# Designing a minibinder for a DUF3263 protein

The target is a DUF3263 domain-containing protein from Nocardioidaceae.

Target sequence: MTEAPHSPGSADEQPGLSENEKRLLDFERSWWSAGTGRDEAVREQLGMSAADYHRAVNDLIDKPEALAYDGVLVRRLRRQRDARRTQRSKNPRS

Starting binder sequence: MSEVEKKIEKLREKLKELKEKAKLFVKYKKQGYSEEEVNKMLGKDFDIMKEIDEAFESLLELQELGNSEELEEAKKGYMEVINLLEKAIQ

Predicted complex (target, then binder):
Amino acid sequence: MTEAPHSPGSADEQPGLSENEKRLLDFERSWWSAGTGRDEAVREQLGMSAADYHRAVNDLIDKPEALAYDGVLVRRLRRQRDARRTQRSKNPRS
Amino acid sequence: MSEVEKKIEKLREKLKELKEKAKLFVKYKKQGYSEEEVNKMLGKDFDIMKEIDEAFESLLELQELGNSEELEEAKKGYMEVINLLEKAIQ
């Protein structure tokens, strides 16, 4: 009982993201440089639908841990999402 | 030269400039300056994160219009800038 393999809690000074969350950000950072179609690569490499992937990434980038893990990417993704939300406000029924 | 090729060439020139500024950004960050201080040192009203966002958006728009060797070179240039900046922000 006592054998917690390593603290499953997060020390939080390192990235506090799960391995799956890190994989999402790493994929988003580099998908286009691999030369494969994005939706197909998401299915094959991550086992996700495109819709599930986009939702997961949009939720993930709100976490401070994501900002600490890849600040350049996360800041870009947040700005892109904010631009889409502005467009949605102009067309409230999406 | 087509309008698409002209836009790609302009983007490649912008990315070459950004790469040089990214190298300076890394240098000054290693000296202990904040990101805000470094941006001011690199230019009036300059913000390197804004510049890379604009470059990325241009890449996305241009790739919707088709592939070319010049566009692939621009993508490589963008990644070089991003890789430099990632090291400075960690």

All structures and outcomes here are computed rather than measured, with binding predicted from how a model scores the interface.

## Along binder helices 3 and 4

What does K75D+N83Q do to the starting design? The variant scores far below it. In the starting binder's helix 4, K75 lies against the target's W32, while N83 only grazes the target's R29. The variant cannot be placed reliably on the target, so its contacts are unknown. A short, charged aspartate may be a poor substitute for lysine's long carbon chain beside an aromatic ring, but the two edits are not tested apart.

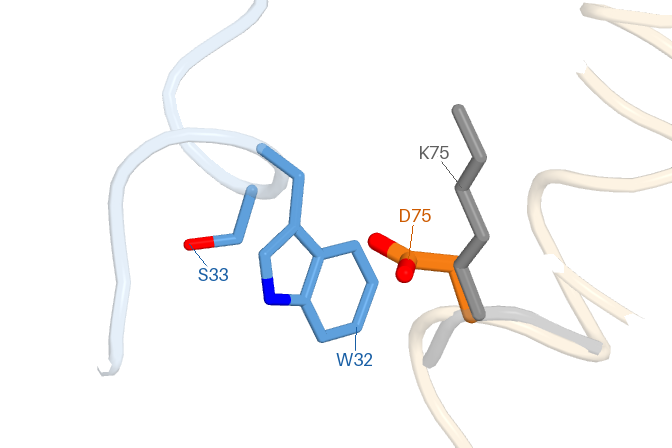
K75D, with the variant laid onto the earlier design's pose, shows the old side chain in gray, the new one in orange and target W32 and S33 in blue. Dashes in these pictures mark polar contacts in a single prediction; a bond that most other predictions lack is treated as absent in the text.

How does M49L fare in helix 3? It is predicted to bind better and becomes the best design so far. Methionine rests on the target's V72 and R75, whereas leucine here keeps only R75, and the binder's E86 also loses touch with V72. The contacts do not explain the gain, though the less flexible leucine may cost less to hold in place.

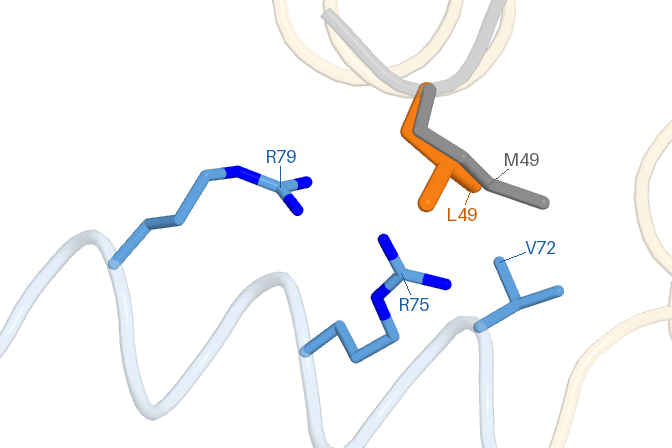
M49L is shown with target V72, R75 and R79.

What follows from adding I52L+E86N? This variant is superior by the score, and both edits carry forward. In helix 4, E86 forms a salt bridge with the target's R29. N86 gives that up to hydrogen-bond with the target's D70 and the backbone of G71 and V72, while fitting against D70 and V72. A neutral amide can both donate and accept hydrogen bonds, which plausibly suits this acidic spot.

In helix 3, L52 just reaches V72, where I52 has no lasting contact. The binder's K75 and M79 gain contact with the target's S33 and R29, respectively, and its N83 loses a hydrogen bond to R29. The contacts change most at position 86, but the gain belongs to the pair.

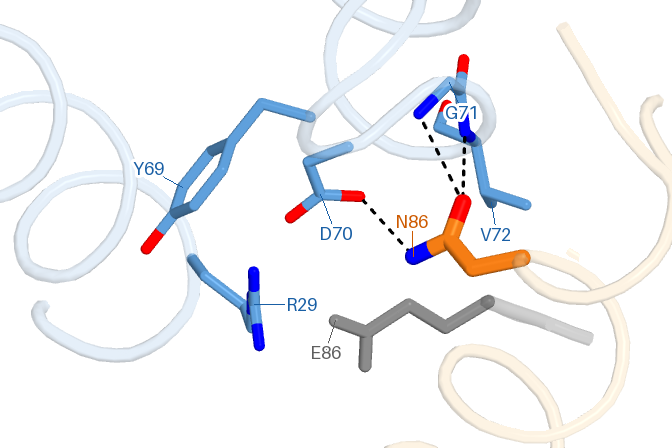
E86N is shown among target R29, Y69, D70, G71 and V72.

Does L52F+E72H change the prediction? Hardly: it scores level with the best design so far and is not kept. Phenylalanine turns leucine's glancing contact with the target's V72 into firmer packing, while histidine in helix 4 loses glutamate's faint contact with the target's S33. The binder's D53 also gains a salt bridge to the target's R76. Added contacts do not necessarily raise the score.

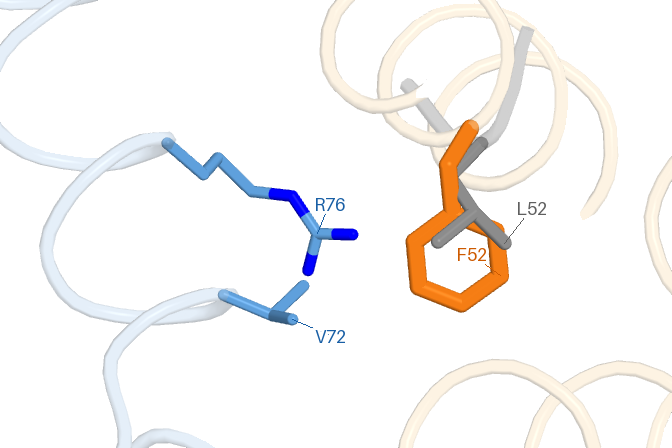
L52F appears beside target V72 and R76.

## Around the target's W32 and V72

What happens with F56N+Q63S in helix 3? The pair is predicted to be severely damaging. The binder's F56 lies against the target's W32 and R76, but asparagine retains only R76. The binder's Q63 hydrogen-bonds to the backbone of W32, a residue that serine scarcely reaches, and K75 loses its bond to the target's S33 backbone. Both edits loosen the hold around W32, a likely reason for the drop.

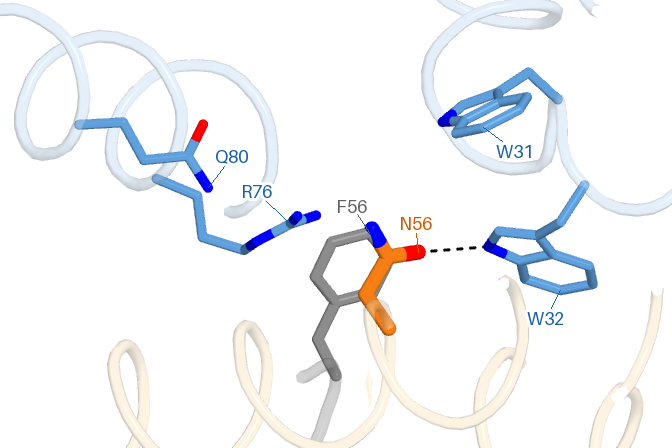
F56N is drawn with target W31, W32, R76 and Q80.

Where does L60G+N86D land? It scores below the best design so far. Glycine removes the helix 3 side chain that leans on the target's W32. Aspartate at 86 trades asparagine's hydrogen bonds for a salt bridge with the target's R29 and puts a negative charge near its D70. The binder's M79 gains W32 and N83 bonds to R29, while K75 stops packing against the target's S33. Lost packing, lost hydrogen bonds and charge repulsion could each contribute.

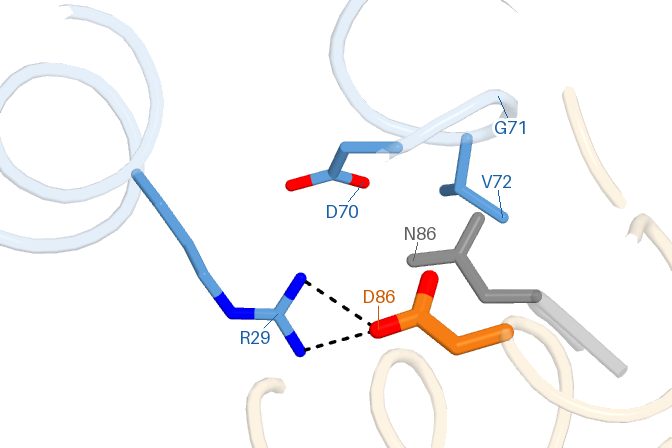
N86D is shown with target R29, D70, G71 and V72.

How does L49Y+M79Q compare? It is predicted to bind worse. In the best design so far, L49 nestles against the target's V72 and R75, and tyrosine replaces that packing with a hydrogen bond to R75. In helix 4, M79 lies along the target's R29, whereas glutamine only brushes its W32 and S33. Both edits exchange nonpolar contact for a more polar group, and either could be responsible.

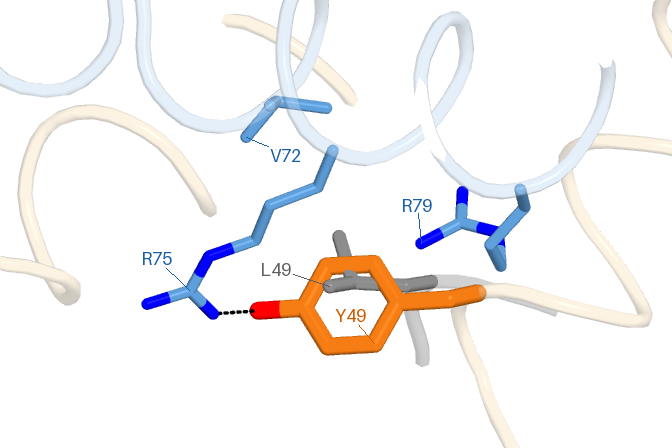
L49Y appears with target V72, R75 and R79.

What about L60I in helix 3? The edit is predicted to be tolerated, with no real change, and L60 stays. Isoleucine meets the target's W32 as leucine does, which suggests that this nonpolar contact does not depend on exactly where the side chain branches.

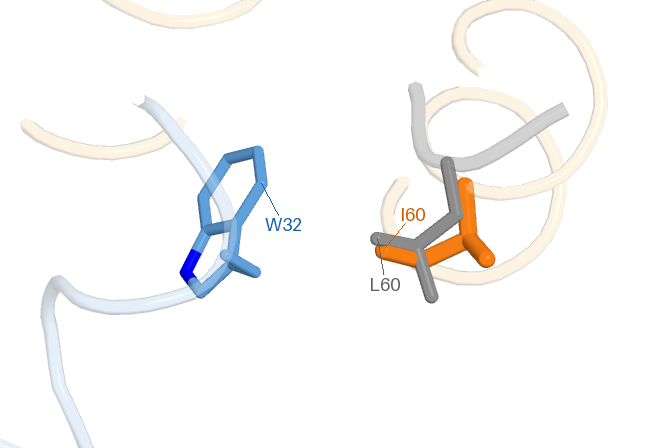
L60I is shown next to target W32.

## The target's arginine-rich helix and the rim near S33

What does E35W do in helix 2? The variant is far inferior by the score. Glutamate forms a salt bridge with the target's R75, while tryptophan lies against that arginine without balancing its charge. Other contacts shift too: the binder's L60 moves from target W32 to W31, K75 loses its packing on S33, and N86 loses its packing on D70. The binder's D53 gains a salt bridge to R76 and M79 reaches W32, without making up the difference. As a lone edit, this suggests that the charge pair matters, though tryptophan's bulk may add to the harm.

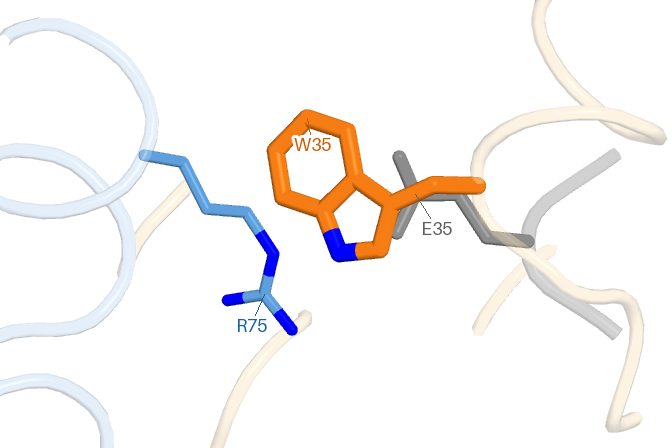
E35W is drawn beside target R75.

How is D53N+K75L predicted to bind? Much worse than the best design so far. The binder's D53, in helix 3, rests on the target's R76 and forms a salt bridge with R79. Its K75 lies against the target's W32 and S33 and hydrogen-bonds to the S33 backbone. The edits remove both charges, and no dependable bound arrangement emerges, so there are no new contacts to show which loss matters more.

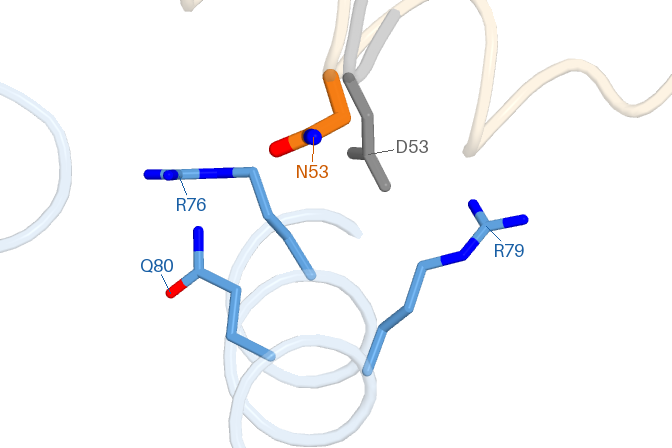
D53N is shown with target R76, R79 and Q80.

What does L49Y do by itself? It scores below the best design so far. Tyrosine both hydrogen-bonds to the target's R75 and lies against it, but lacks leucine's contact with the target's V72, which the binder's I89 also loses. L49Y is therefore enough to lower the score without M79Q. A compact aliphatic side chain seems to fit here better than a large ring with a polar tip.

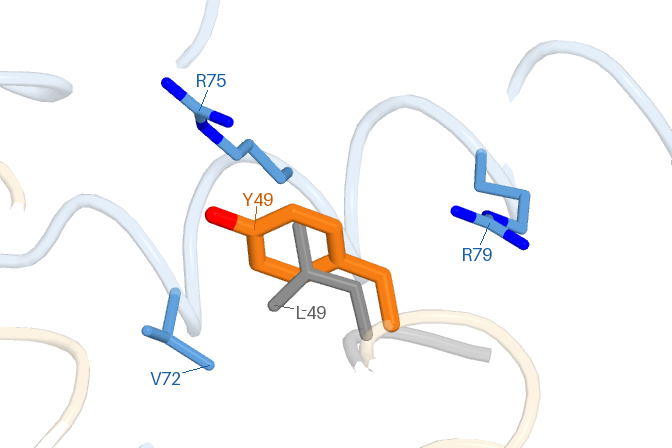
The single edit L49Y is shown with target V72, R75 and R79.

Does E72T in helix 4 make a difference? It is predicted to be neutral and is not carried forward. Glutamate only skims the target's S33, and threonine makes no persistent contact. Together with the earlier variant containing E72H, this suggests that binder position 72 contributes little to the interface.

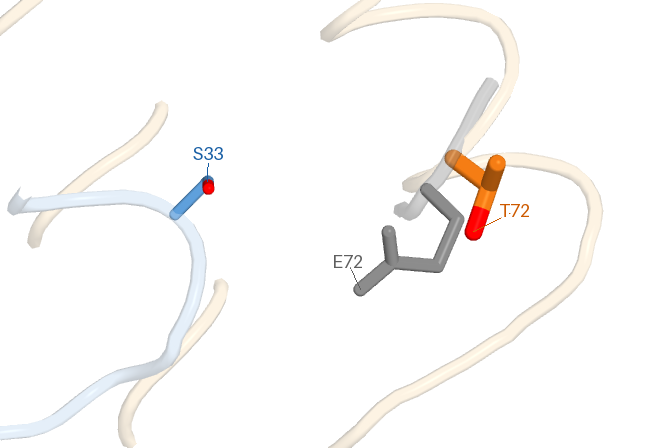
E72T appears with target S33.

What comes of D53N+I89Q? The pair is inferior by the score. Asparagine loses the salt bridge to the target's R79, instead hydrogen-bonding to R76 and its backbone and touching Q80. In the binder's terminal loop, I89 covers the target's G71 and V72, whereas glutamine hydrogen-bonds to R75.

The binder's D47 and L49 pick up R79, but L49 leaves V72, and its L59 and L60 both leave W32, with L60 moving to W31. The new polar contacts appear not to repay the lost packing and charge pair, though neither edit is isolated.

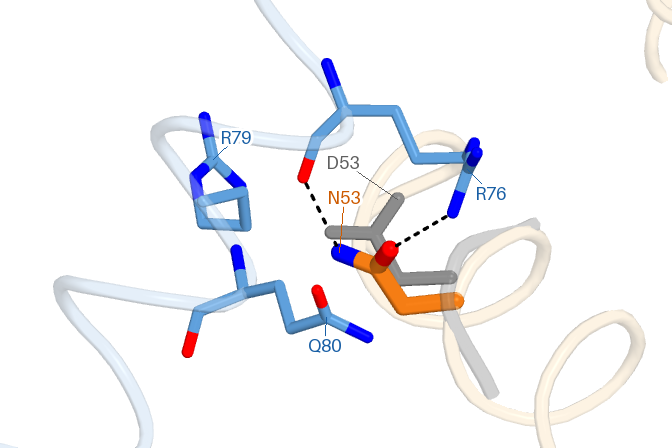
D53N is shown with target R76, R79 and Q80, with the old binder laid onto the new pose.

## The binder's C-terminal end and helix 3

How does I82W+I89V turn out? It scores far below the best design so far. In helix 4, I82 touches only the target's V72, while tryptophan spreads across R29, D70, V72, L73 and R76. Valine at 89 preserves the contacts with the target's G71 and V72. Meanwhile, the binder's N86 loses its hydrogen bonds to D70 and the V72 backbone, along with its packing against V72. The large ring may crowd out this neighbor one helical turn away, although a cost from I89V cannot be excluded.

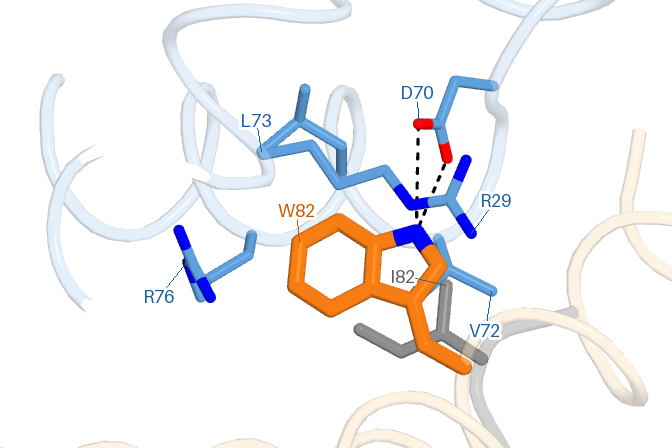
I82W is drawn among target R29, D70, V72, L73 and R76.

What is the effect of D53L+F56Y in helix 3? It is predicted to be damaging. Leucine touches the target's R76, R79 and Q80 but cannot form aspartate's salt bridge. Tyrosine keeps phenylalanine's contact with R76 and loses the target's W32. The binder's D47 pairs with R79 and N83 bonds to R29, while K75 no longer packs against S33. Every variant that replaces D53 scores lower, which fits a role for its charge, but each also carries another edit.

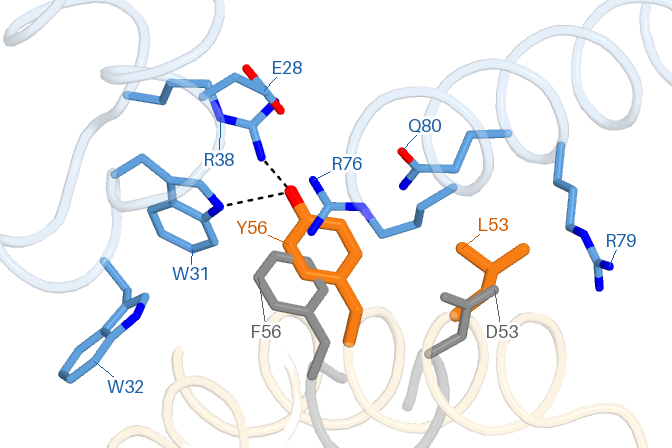
D53L+F56Y is shown with target residues including W32, R76, R79 and Q80.

And L59M, also in helix 3? It scores about the same as the best design so far, so L59 remains. Both side chains rest against the target's W32. Like position 60, this site seems to accept another nonpolar residue of similar size.

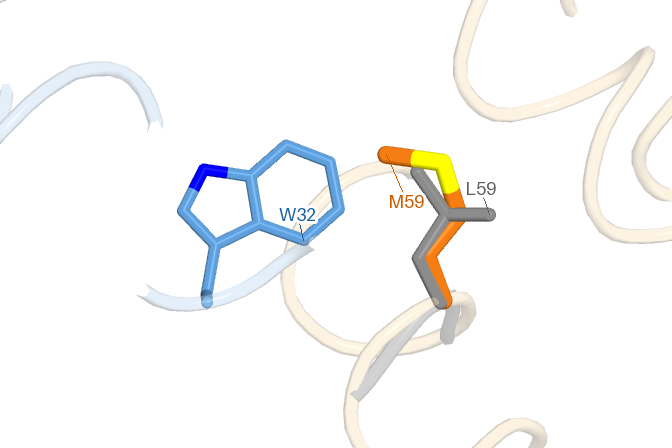
L59M appears beside target W32.

Where does F56I+N86E stand? It is predicted to bind far worse. Isoleucine still reaches the target's W32 and R76, though without an aromatic face. Glutamate loses asparagine's hydrogen bonds and only grazes the target's V72, from which the binder's L49 and I82 also withdraw. The binder's D53 turns to target Q80, and D47 takes over the salt bridge with R79. As in the variant containing N86D, an acid at 86 accompanies lost hydrogen bonds and a lower score, but the missing ring at 56 may matter too.

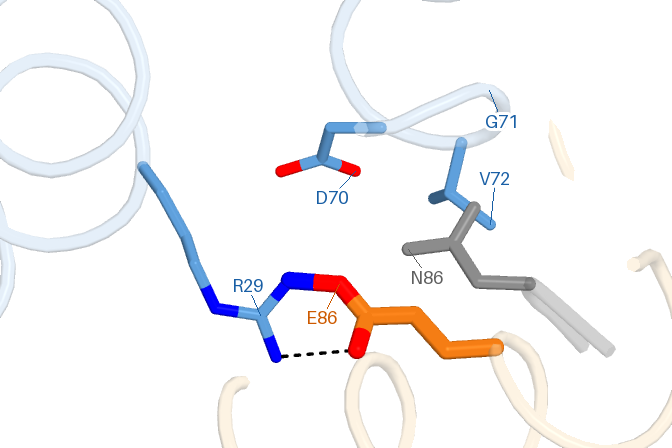
N86E is drawn with target R29, D70, G71 and V72.

What does Q63N+I82T bring? The pair is predicted to be advantageous, and both edits are kept. In helix 3, the shorter asparagine preserves glutamine's hydrogen bond to the backbone of the target's W32. In helix 4, threonine sits against the target's V72 as isoleucine does. Smaller side chains may make these contacts with less crowding, but the unchanged partners neither explain the gain nor show which edit supplies it.

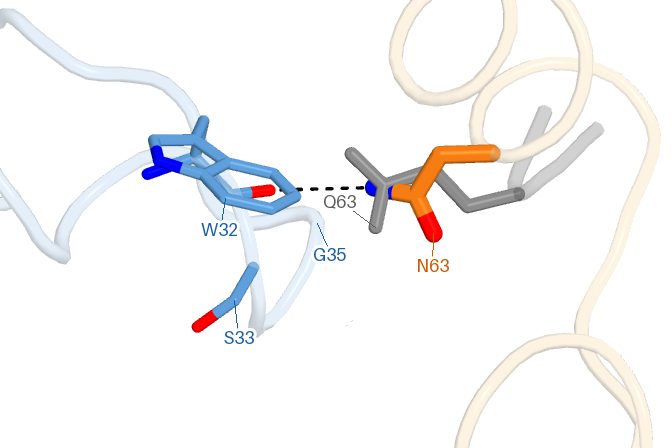
Q63N is shown with target W32, S33 and G35.

## The whole interface

The best design overall carries M49L+I52L+Q63N+I82T+E86N. It scores far above the starting design, and its interface is predicted with confidence.

Final binder sequence: MSEVEKKIEKLREKLKELKEKAKLFVKYKKQGYSEEEVNKMLGKDFDILKELDEAFESLLELNELGNSEELEEAKKGYMEVTNLLNKAIQ

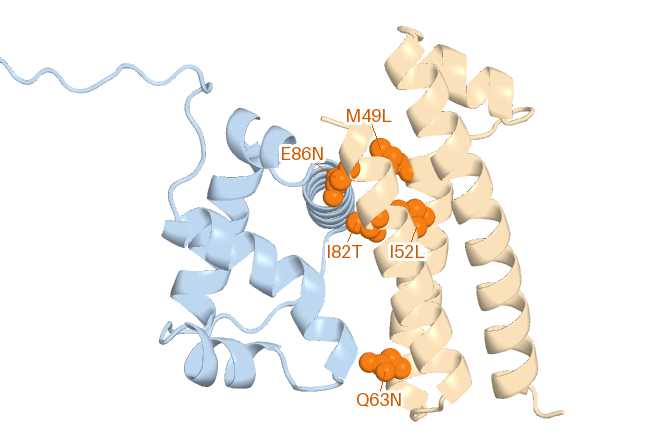
The final complex shows the target in pale blue and the binder in pale orange, with side chains that differ from the start as orange spheres.

The predictions favor a binder that surrounds the target's W32 with nonpolar surface, supplied by F56, L59, L60, Y78 and the carbon chain of K75. Methionine at 59 or isoleucine at 60 is tolerated. An amide at binder position 63 and the lysine at 75 add hydrogen bonds to the target's nearby backbone.

Around the target's V72, they favor modestly sized side chains, namely the binder's L49, T82 and I89, with a neutral asparagine at 86 to bond to target D70 and the adjoining backbone. Acids at binder positions 35 and 53 complement the target's R75 and R79.

The clearest edits to avoid are E35W and L49Y, each predicted to be damaging alone. Paired edits also argue, less directly, against an acid at 86, a bulky ring at 82, glycine at 60, glutamine at 89, and replacing D53, F56 or K75.